# Side-chain substitutions in an antibody Fv against a DUF2283 domain-containing protein

The target was a DUF2283 domain-containing protein from an Actinomycetota bacterium: MRKTFDPDASAIYVYVDENADVTRSVSFCDSISIDFASDSHPVGIEVLAVDEAGVPLDMTQIHHALAKHPFPAGAAELIAQPCAPVANL

The starting Fv, with VH and VL each numbered sequentially: VH: QVQLQQSGAELMKPGASVKISCKSTGYTFTSYYIEWIKQRPGHGLEWIGEILPKNGETNYNEKFKGKATFTADTSSNTAYMQLSSLTFEDSAVYYCAREEVGPFTVAVAYWGQGTSVTVSS VL: DIVMTQSPSSLSASLGGRVTITCKASQDYSYYLGWYQHRPGKGPRLLIHYVSRLHPGIPSRFSGGGSGRDYSFNISNLEPEDIATYYCLQLGLVSTFGGGTKLEIK

Structure prediction before any mutation:
């Protein structure tokens, strides 16, 4: 898994499967969207409302989304990790 | 403080229906899933399913579809489970519990005291 | 649905000893896995969540670990109050308990 941070959008994106095409996206809540492949496995997750280091302001809904969808272990830790500002990566 | 208070023990006959209540206090009732768990002597714990009181969304263990029905009354902060067409195999202690979501992850952290249902002729 | 296969079904151990309980998942991605204690005459109690994290107020002699499909739970320095049945639970859209492990202390 790989995390990118867009500081202009105050958003992060975590790639779960970089080799799969996204065929469907679902808004889990106002701050969380999940991208799926054709067989419905998660490809990635977008999280809004992050701080200047790309850390989500509240992890509660992230844990809820990760419980209800089959993300790999370590996804919550990667989402919570501070990162350097990186446009489009 | 989060508390889940369940209704009292039930003695039932085969073929009847029973409705167990789970009254919640100390938190925003509509915001968390209520879990229902069966504890049958000799068979361990079984997850029956869950309800989100905000919108009535339910998820059931396939084994309990047609047996259990969940409802919630947001005016009284009370969740209900109805068990239909009772058999001896429905004799168990039934727990309601609340999902905890937060900095500790997702877990079943708060439990009711249990409701004993006995089915006998 | 995920099936959780818990072993052993029963255990006997000495005070001050150590025991290990395992759960095997039928699929990967069971990381919202917790361990629960059910003592006679009491309601179930959360001990461990997220595979290895101790719930607040739970003694550090309880521990958990594992990854993929294979998960373990350990109790060290066994005490009389540890007489209980222990369960793993995988939380998901459909959640699944393991079959349980009855612990006796001699």

All structures and effects described here were predicted by computation, and none was measured in an experiment.

## Target K68 and the VL tyrosines

The first variant substituted E to P at VH position 50, in CDR-H2, where the glutamate formed a salt bridge with target K68. Relative to the starting design, this lowered predicted affinity. No reliable pose emerged, but proline cannot pair with a lysine and also constrains the backbone, so either effect could have contributed.

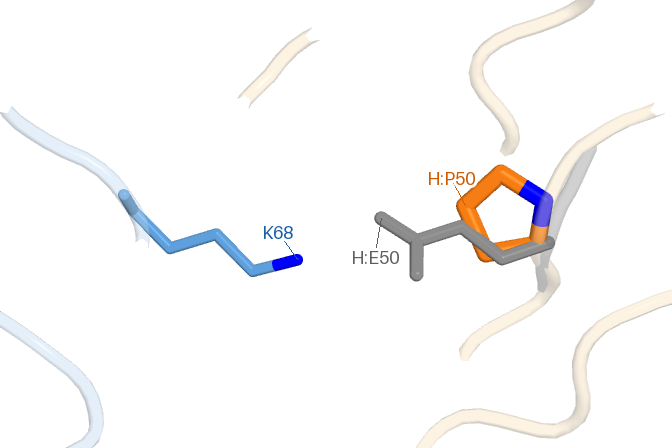
VH E to P at position 50 is overlaid on the earlier pose near target K68, with the old side chain gray, the new one orange and target residues blue. Here and below, any dashes link polar atoms that lie close in one sampled model; the text counts only contacts that most of the models share.

The next substitution was Y to A at VL position 32. This CDR-L1 tyrosine hydrogen-bonded to target H63 and packed against H63, L66 and A67. With alanine, the modelled association seemed to deteriorate, and the binding geometry was uncertain. A methyl group probably could neither cover that helical surface nor replace the hydrogen bond.

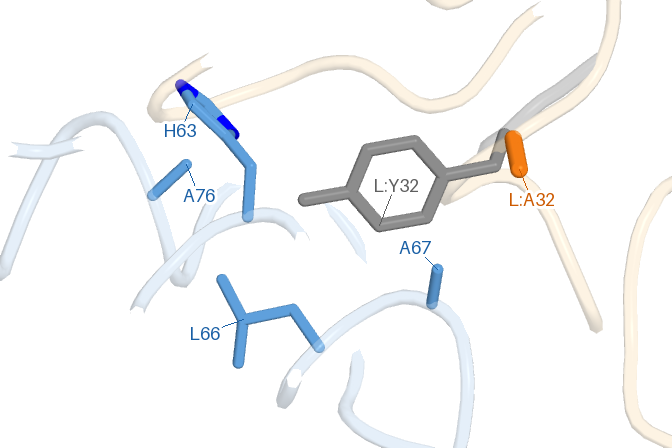
VL Y to A at position 32 is overlaid on the earlier pose beside target H63, L66, A67 and A76.

In CDR-L2, Y to F at VL position 50 removed the hydroxyl from a residue that hydrogen-bonded to target E77. The Fv ended up a weaker predicted binder. Although the complex could not be modelled with confidence, the result suggested that the ring needed its polar tip.

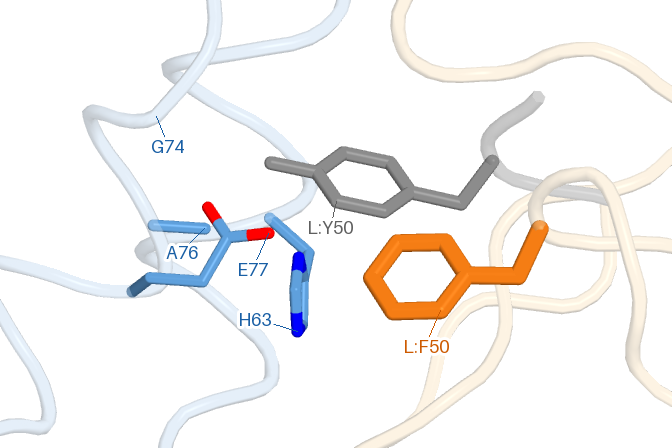
VL Y to F at position 50 is shown with target H63, G74, A76 and E77.

## The VH loops and the target helix

One variant combined three VH substitutions: S to E at position 31, V to Y at position 101 and T to W at position 105. S31 had no consistent target contact, V101 lay against target T60 and H64, and T105 grazed target H63. The variant was predicted to stick less well than the working design, still the starting Fv. It had no dependable pose. Two large rings might have crowded CDR-H3, but no substitution could be blamed individually.

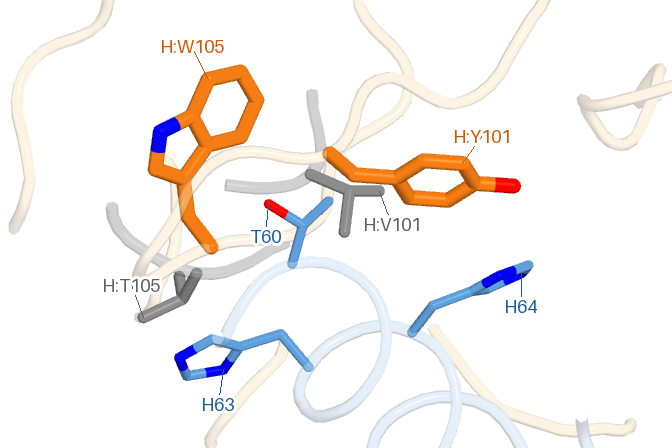
VH V to Y at position 101 and T to W at position 105 are shown with target T60, H63 and H64.

V to S at VH position 101 then placed a small polar residue where valine had met target T60 and H64. This kept predicted affinity at about baseline. Serine only brushed those residues, implying that the valine's packing contributed little. The working design retained valine.

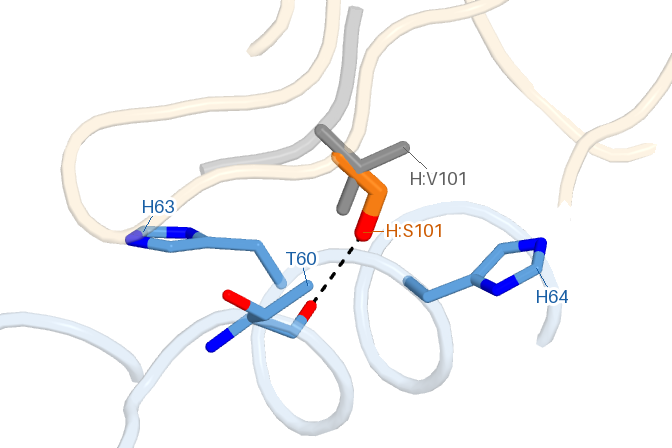
VH V to S at position 101 is shown with target T60, H63 and H64.

Another variant joined E to R at VH position 50, E to I at VH position 99 and L to F at VL position 91. Both glutamates formed salt bridges with target K68, VH E99 also hydrogen-bonded to target H64, and VL L91 lightly touched target A67. The modelled association seemed to deteriorate sharply, and no trustworthy pose was found. Removing both acids and placing a positive charge near K68 was a plausible cause, though the substitutions were not separated.

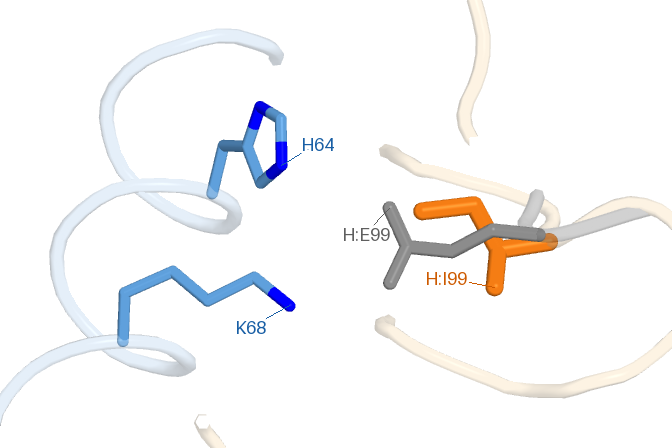
VH E to I at position 99 is overlaid on the earlier pose near target H64 and K68.

Next came Y to L at VH position 32, V to I at VH position 106 and L to I at VL position 93. VH Y32 made no persistent contact, VH V106 packed against target H63 and A67, and VL L93 skimmed target A67 and K68. With these swapped in, the Fv became a much stronger predicted binder and the new working design.

VH L32 now grazed target T60, VH I106 rested on H63, and VL I93 packed against K68. VH T105 also gained a backbone hydrogen bond to H63. The reshaped hydrophobic side chains may have seated the loops better on the helix, but the credit belonged to the set.

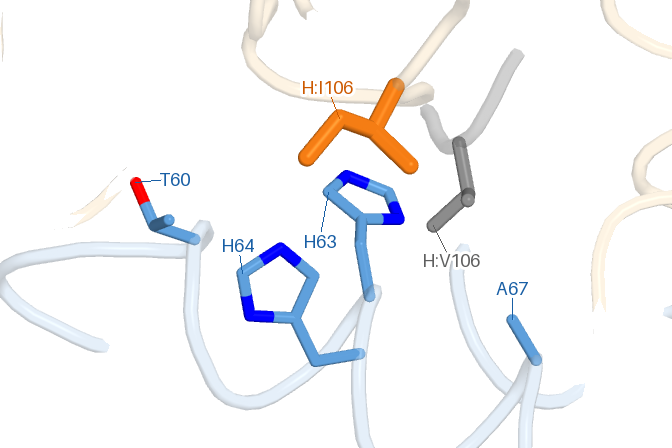
VH V to I at position 106 is shown with target T60, H63, H64 and A67.

E to D at VH position 50 shortened the acid paired with target K68 by one methylene. The Fv bearing aspartate was predicted to stick far less well than the working design. The salt bridge survived, so the contacts did not explain the loss. Glutamate's longer reach may have allowed a better geometry.

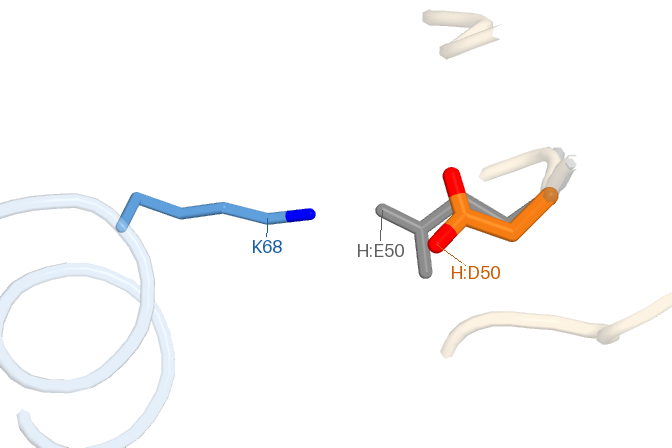
VH E to D at position 50 is shown with target K68.

## CDR-L1 along the helix and adjoining loop

Y to K at VL position 29 replaced a tyrosine that, in the working design, only skirted target P70 and F71. The substitution raised predicted affinity and was carried forward. Lysine touched the same residues just as lightly, leaving no evident explanation in the contacts.

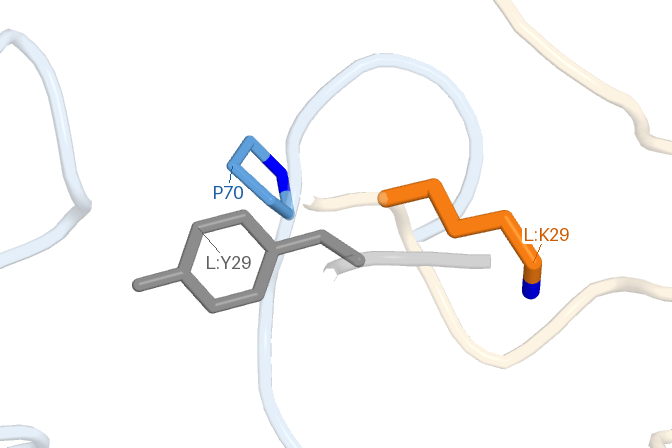
VL Y to K at position 29 is shown near target P70, with the earlier binder overlaid on the new pose.

The following variant combined T to Y at VH position 105 with two reversions, I to V at VH position 106 and K to Y at VL position 29. VH T105 bonded to target H63 through its backbone, VH I106 packed against H63, and VL K29 brushed target P70 and F71. The computed association seemed to deteriorate, and the working design stood.

Both VH positions kept their contacts. VL Y29 hydrogen-bonded to the backbone of target K68 and packed against K68, H69 and P70, while VL Y31 lost its packing on target P72. Added contacts at one position thus did not guarantee a better design. The result agreed with the earlier preference for lysine, without isolating it.

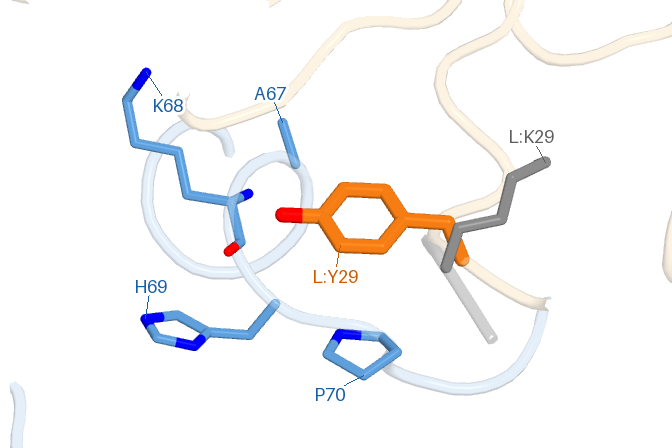
VL K to Y at position 29 is shown with target A67, K68, H69 and P70.

Y to R at VL position 32 exchanged the ring that hydrogen-bonded to target H63 and covered H63, L66 and A67. The Fv ended up a much weaker predicted binder, without a well-defined pose. Arginine can donate hydrogen bonds, but its flexible, charged side chain probably suited this largely nonpolar patch poorly.

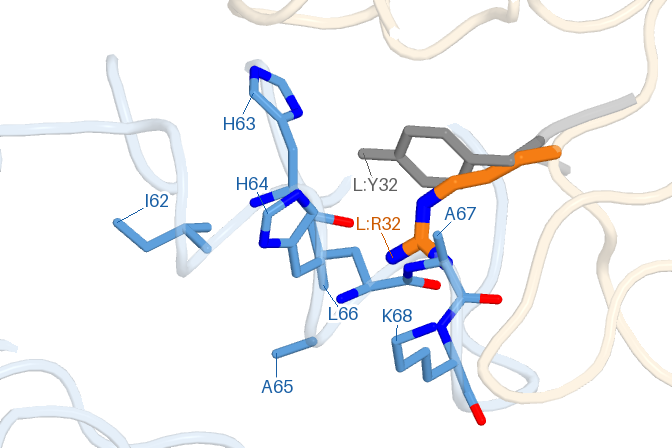
VL Y to R at position 32 is overlaid on the earlier pose beside target residues I62 through K68.

Y to W at VL position 32 put a larger aromatic in place of the same tyrosine on target H63, L66 and A67. This variant was predicted to stick much less well than the working design, and its placement was also unresolved. Together, alanine, arginine and tryptophan suggested that the site required tyrosine's particular size and hydroxyl placement.

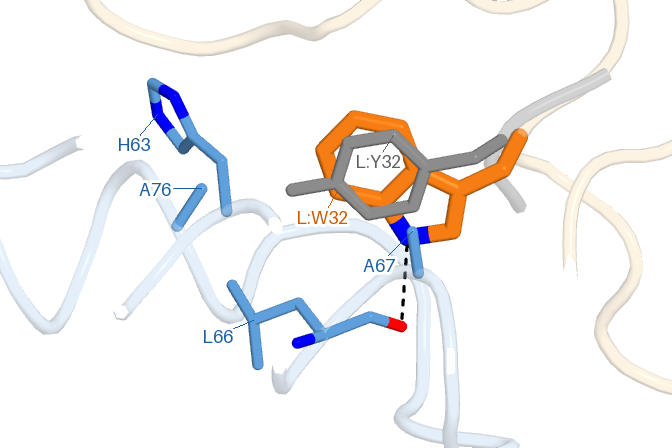
VL Y to W at position 32 is shown with target H63, L66, A67 and A76.

## VH contacts around target T60 and H64

E to V at VH position 99 replaced a CDR-H3 glutamate that still hydrogen-bonded to target H64. This greatly lowered predicted affinity. Valine made no lasting target contact, and new packing between VH I106 and H64 evidently did not compensate. The position probably needed a long polar side chain, consistent with the earlier variant containing isoleucine there.

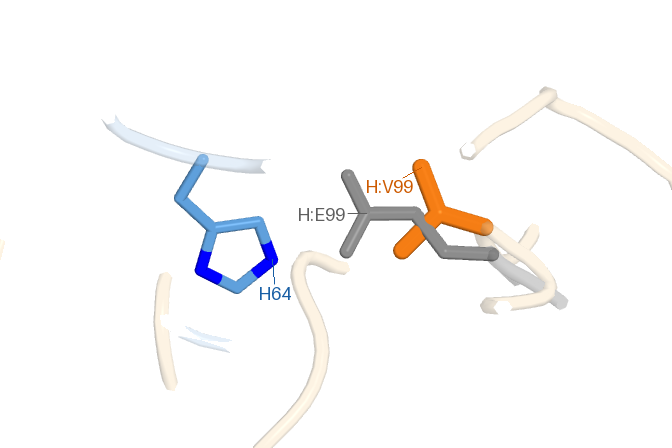
VH E to V at position 99 is shown with target H64.

S to E at VH position 31 was then made alone, where the CDR-H1 serine now lightly touched target T60, Q61 and H64. The modelled association seemed to improve, and this variant became the working design. The glutamate lay near target D58, a like charge that would ordinarily repel it, so the contacts did not account for the gain. The same substitution had appeared in a lower-ranked combination on the starting Fv, showing that a group's result need not apply to each member.

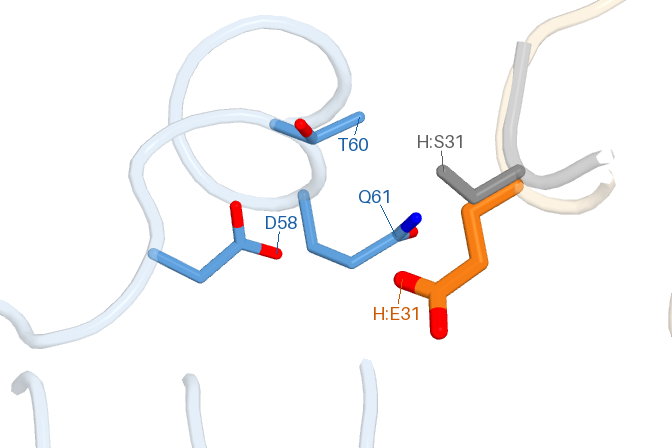
VH S to E at position 31 is shown with target D58, T60 and Q61.

A further variant combined V to Y at VH position 101, T to W at VH position 105 and V to T at VL position 51. VH V101 packed against target T60, the VH T105 backbone bonded to target H63, and VL V51 had no regular contact. The Fv ended up a weaker predicted binder, and the substitutions were not kept.

VH Y101 only grazed T60, W105 preserved the backbone bond, and VL T51 still made no steady contact. VH I106 gained packing on target H64, but VL Y31 and Y32 lost theirs on P72 and H63, respectively. The bulky pair may have shifted the Fv, although it was never tested alone.

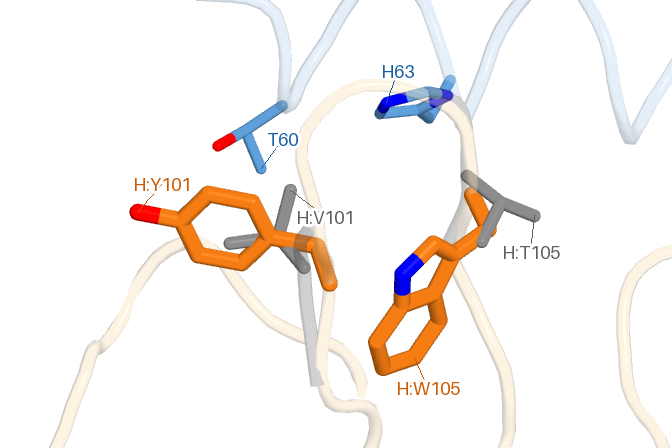
VH T to W at position 105 and V to Y at position 101 are shown with target T60 and H63.

## The assembled interface

The best design overall carried VH E31, L32 and I106 with VL K29 and I93: VH: QVQLQQSGAELMKPGASVKISCKSTGYTFTELYIEWIKQRPGHGLEWIGEILPKNGETNYNEKFKGKATFTADTSSNTAYMQLSSLTFEDSAVYYCAREEVGPFTIAVAYWGQGTSVTVSS VL: DIVMTQSPSSLSASLGGRVTITCKASQDKSYYLGWYQHRPGKGPRLLIHYVSRLHPGIPSRFSGGGSGRDYSFNISNLEPEDIATYYCLQLGIVSTFGGGTKLEIK

It ranked far above the starting Fv, and its interface was predicted with confidence.

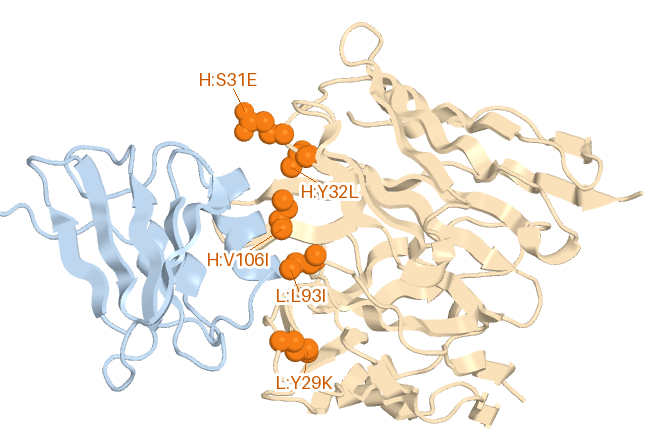
The final complex shows the target in pale blue, the binder in pale orange and the side chains differing from the start as orange spheres.

The predictions favored a binder centered on the target helix from H63 to K68. They called for glutamate at VH 50 to pair with K68, glutamate at VH 99 to bond with H64, and tyrosine at VL 32 to engage H63, L66 and A67. Tyrosine was also preferred at VL 50, whose hydrogen bond ended up on the target G74 backbone, while VL R53 paired with target E77.

Around these anchors, the favored design placed isoleucines at VH 106 and VL 93 against H63 and K68, supported only as a set with VH L32. Lysine at VL 29 and glutamate at VH 31 helped for reasons that remained unclear, and VH 101 tolerated serine. The predictions argued against shortening or removing the glutamates at VH 50 and 99, replacing the tyrosines at VL 32 and 50, and, more tentatively, placing large aromatics together at VH 101 and 105.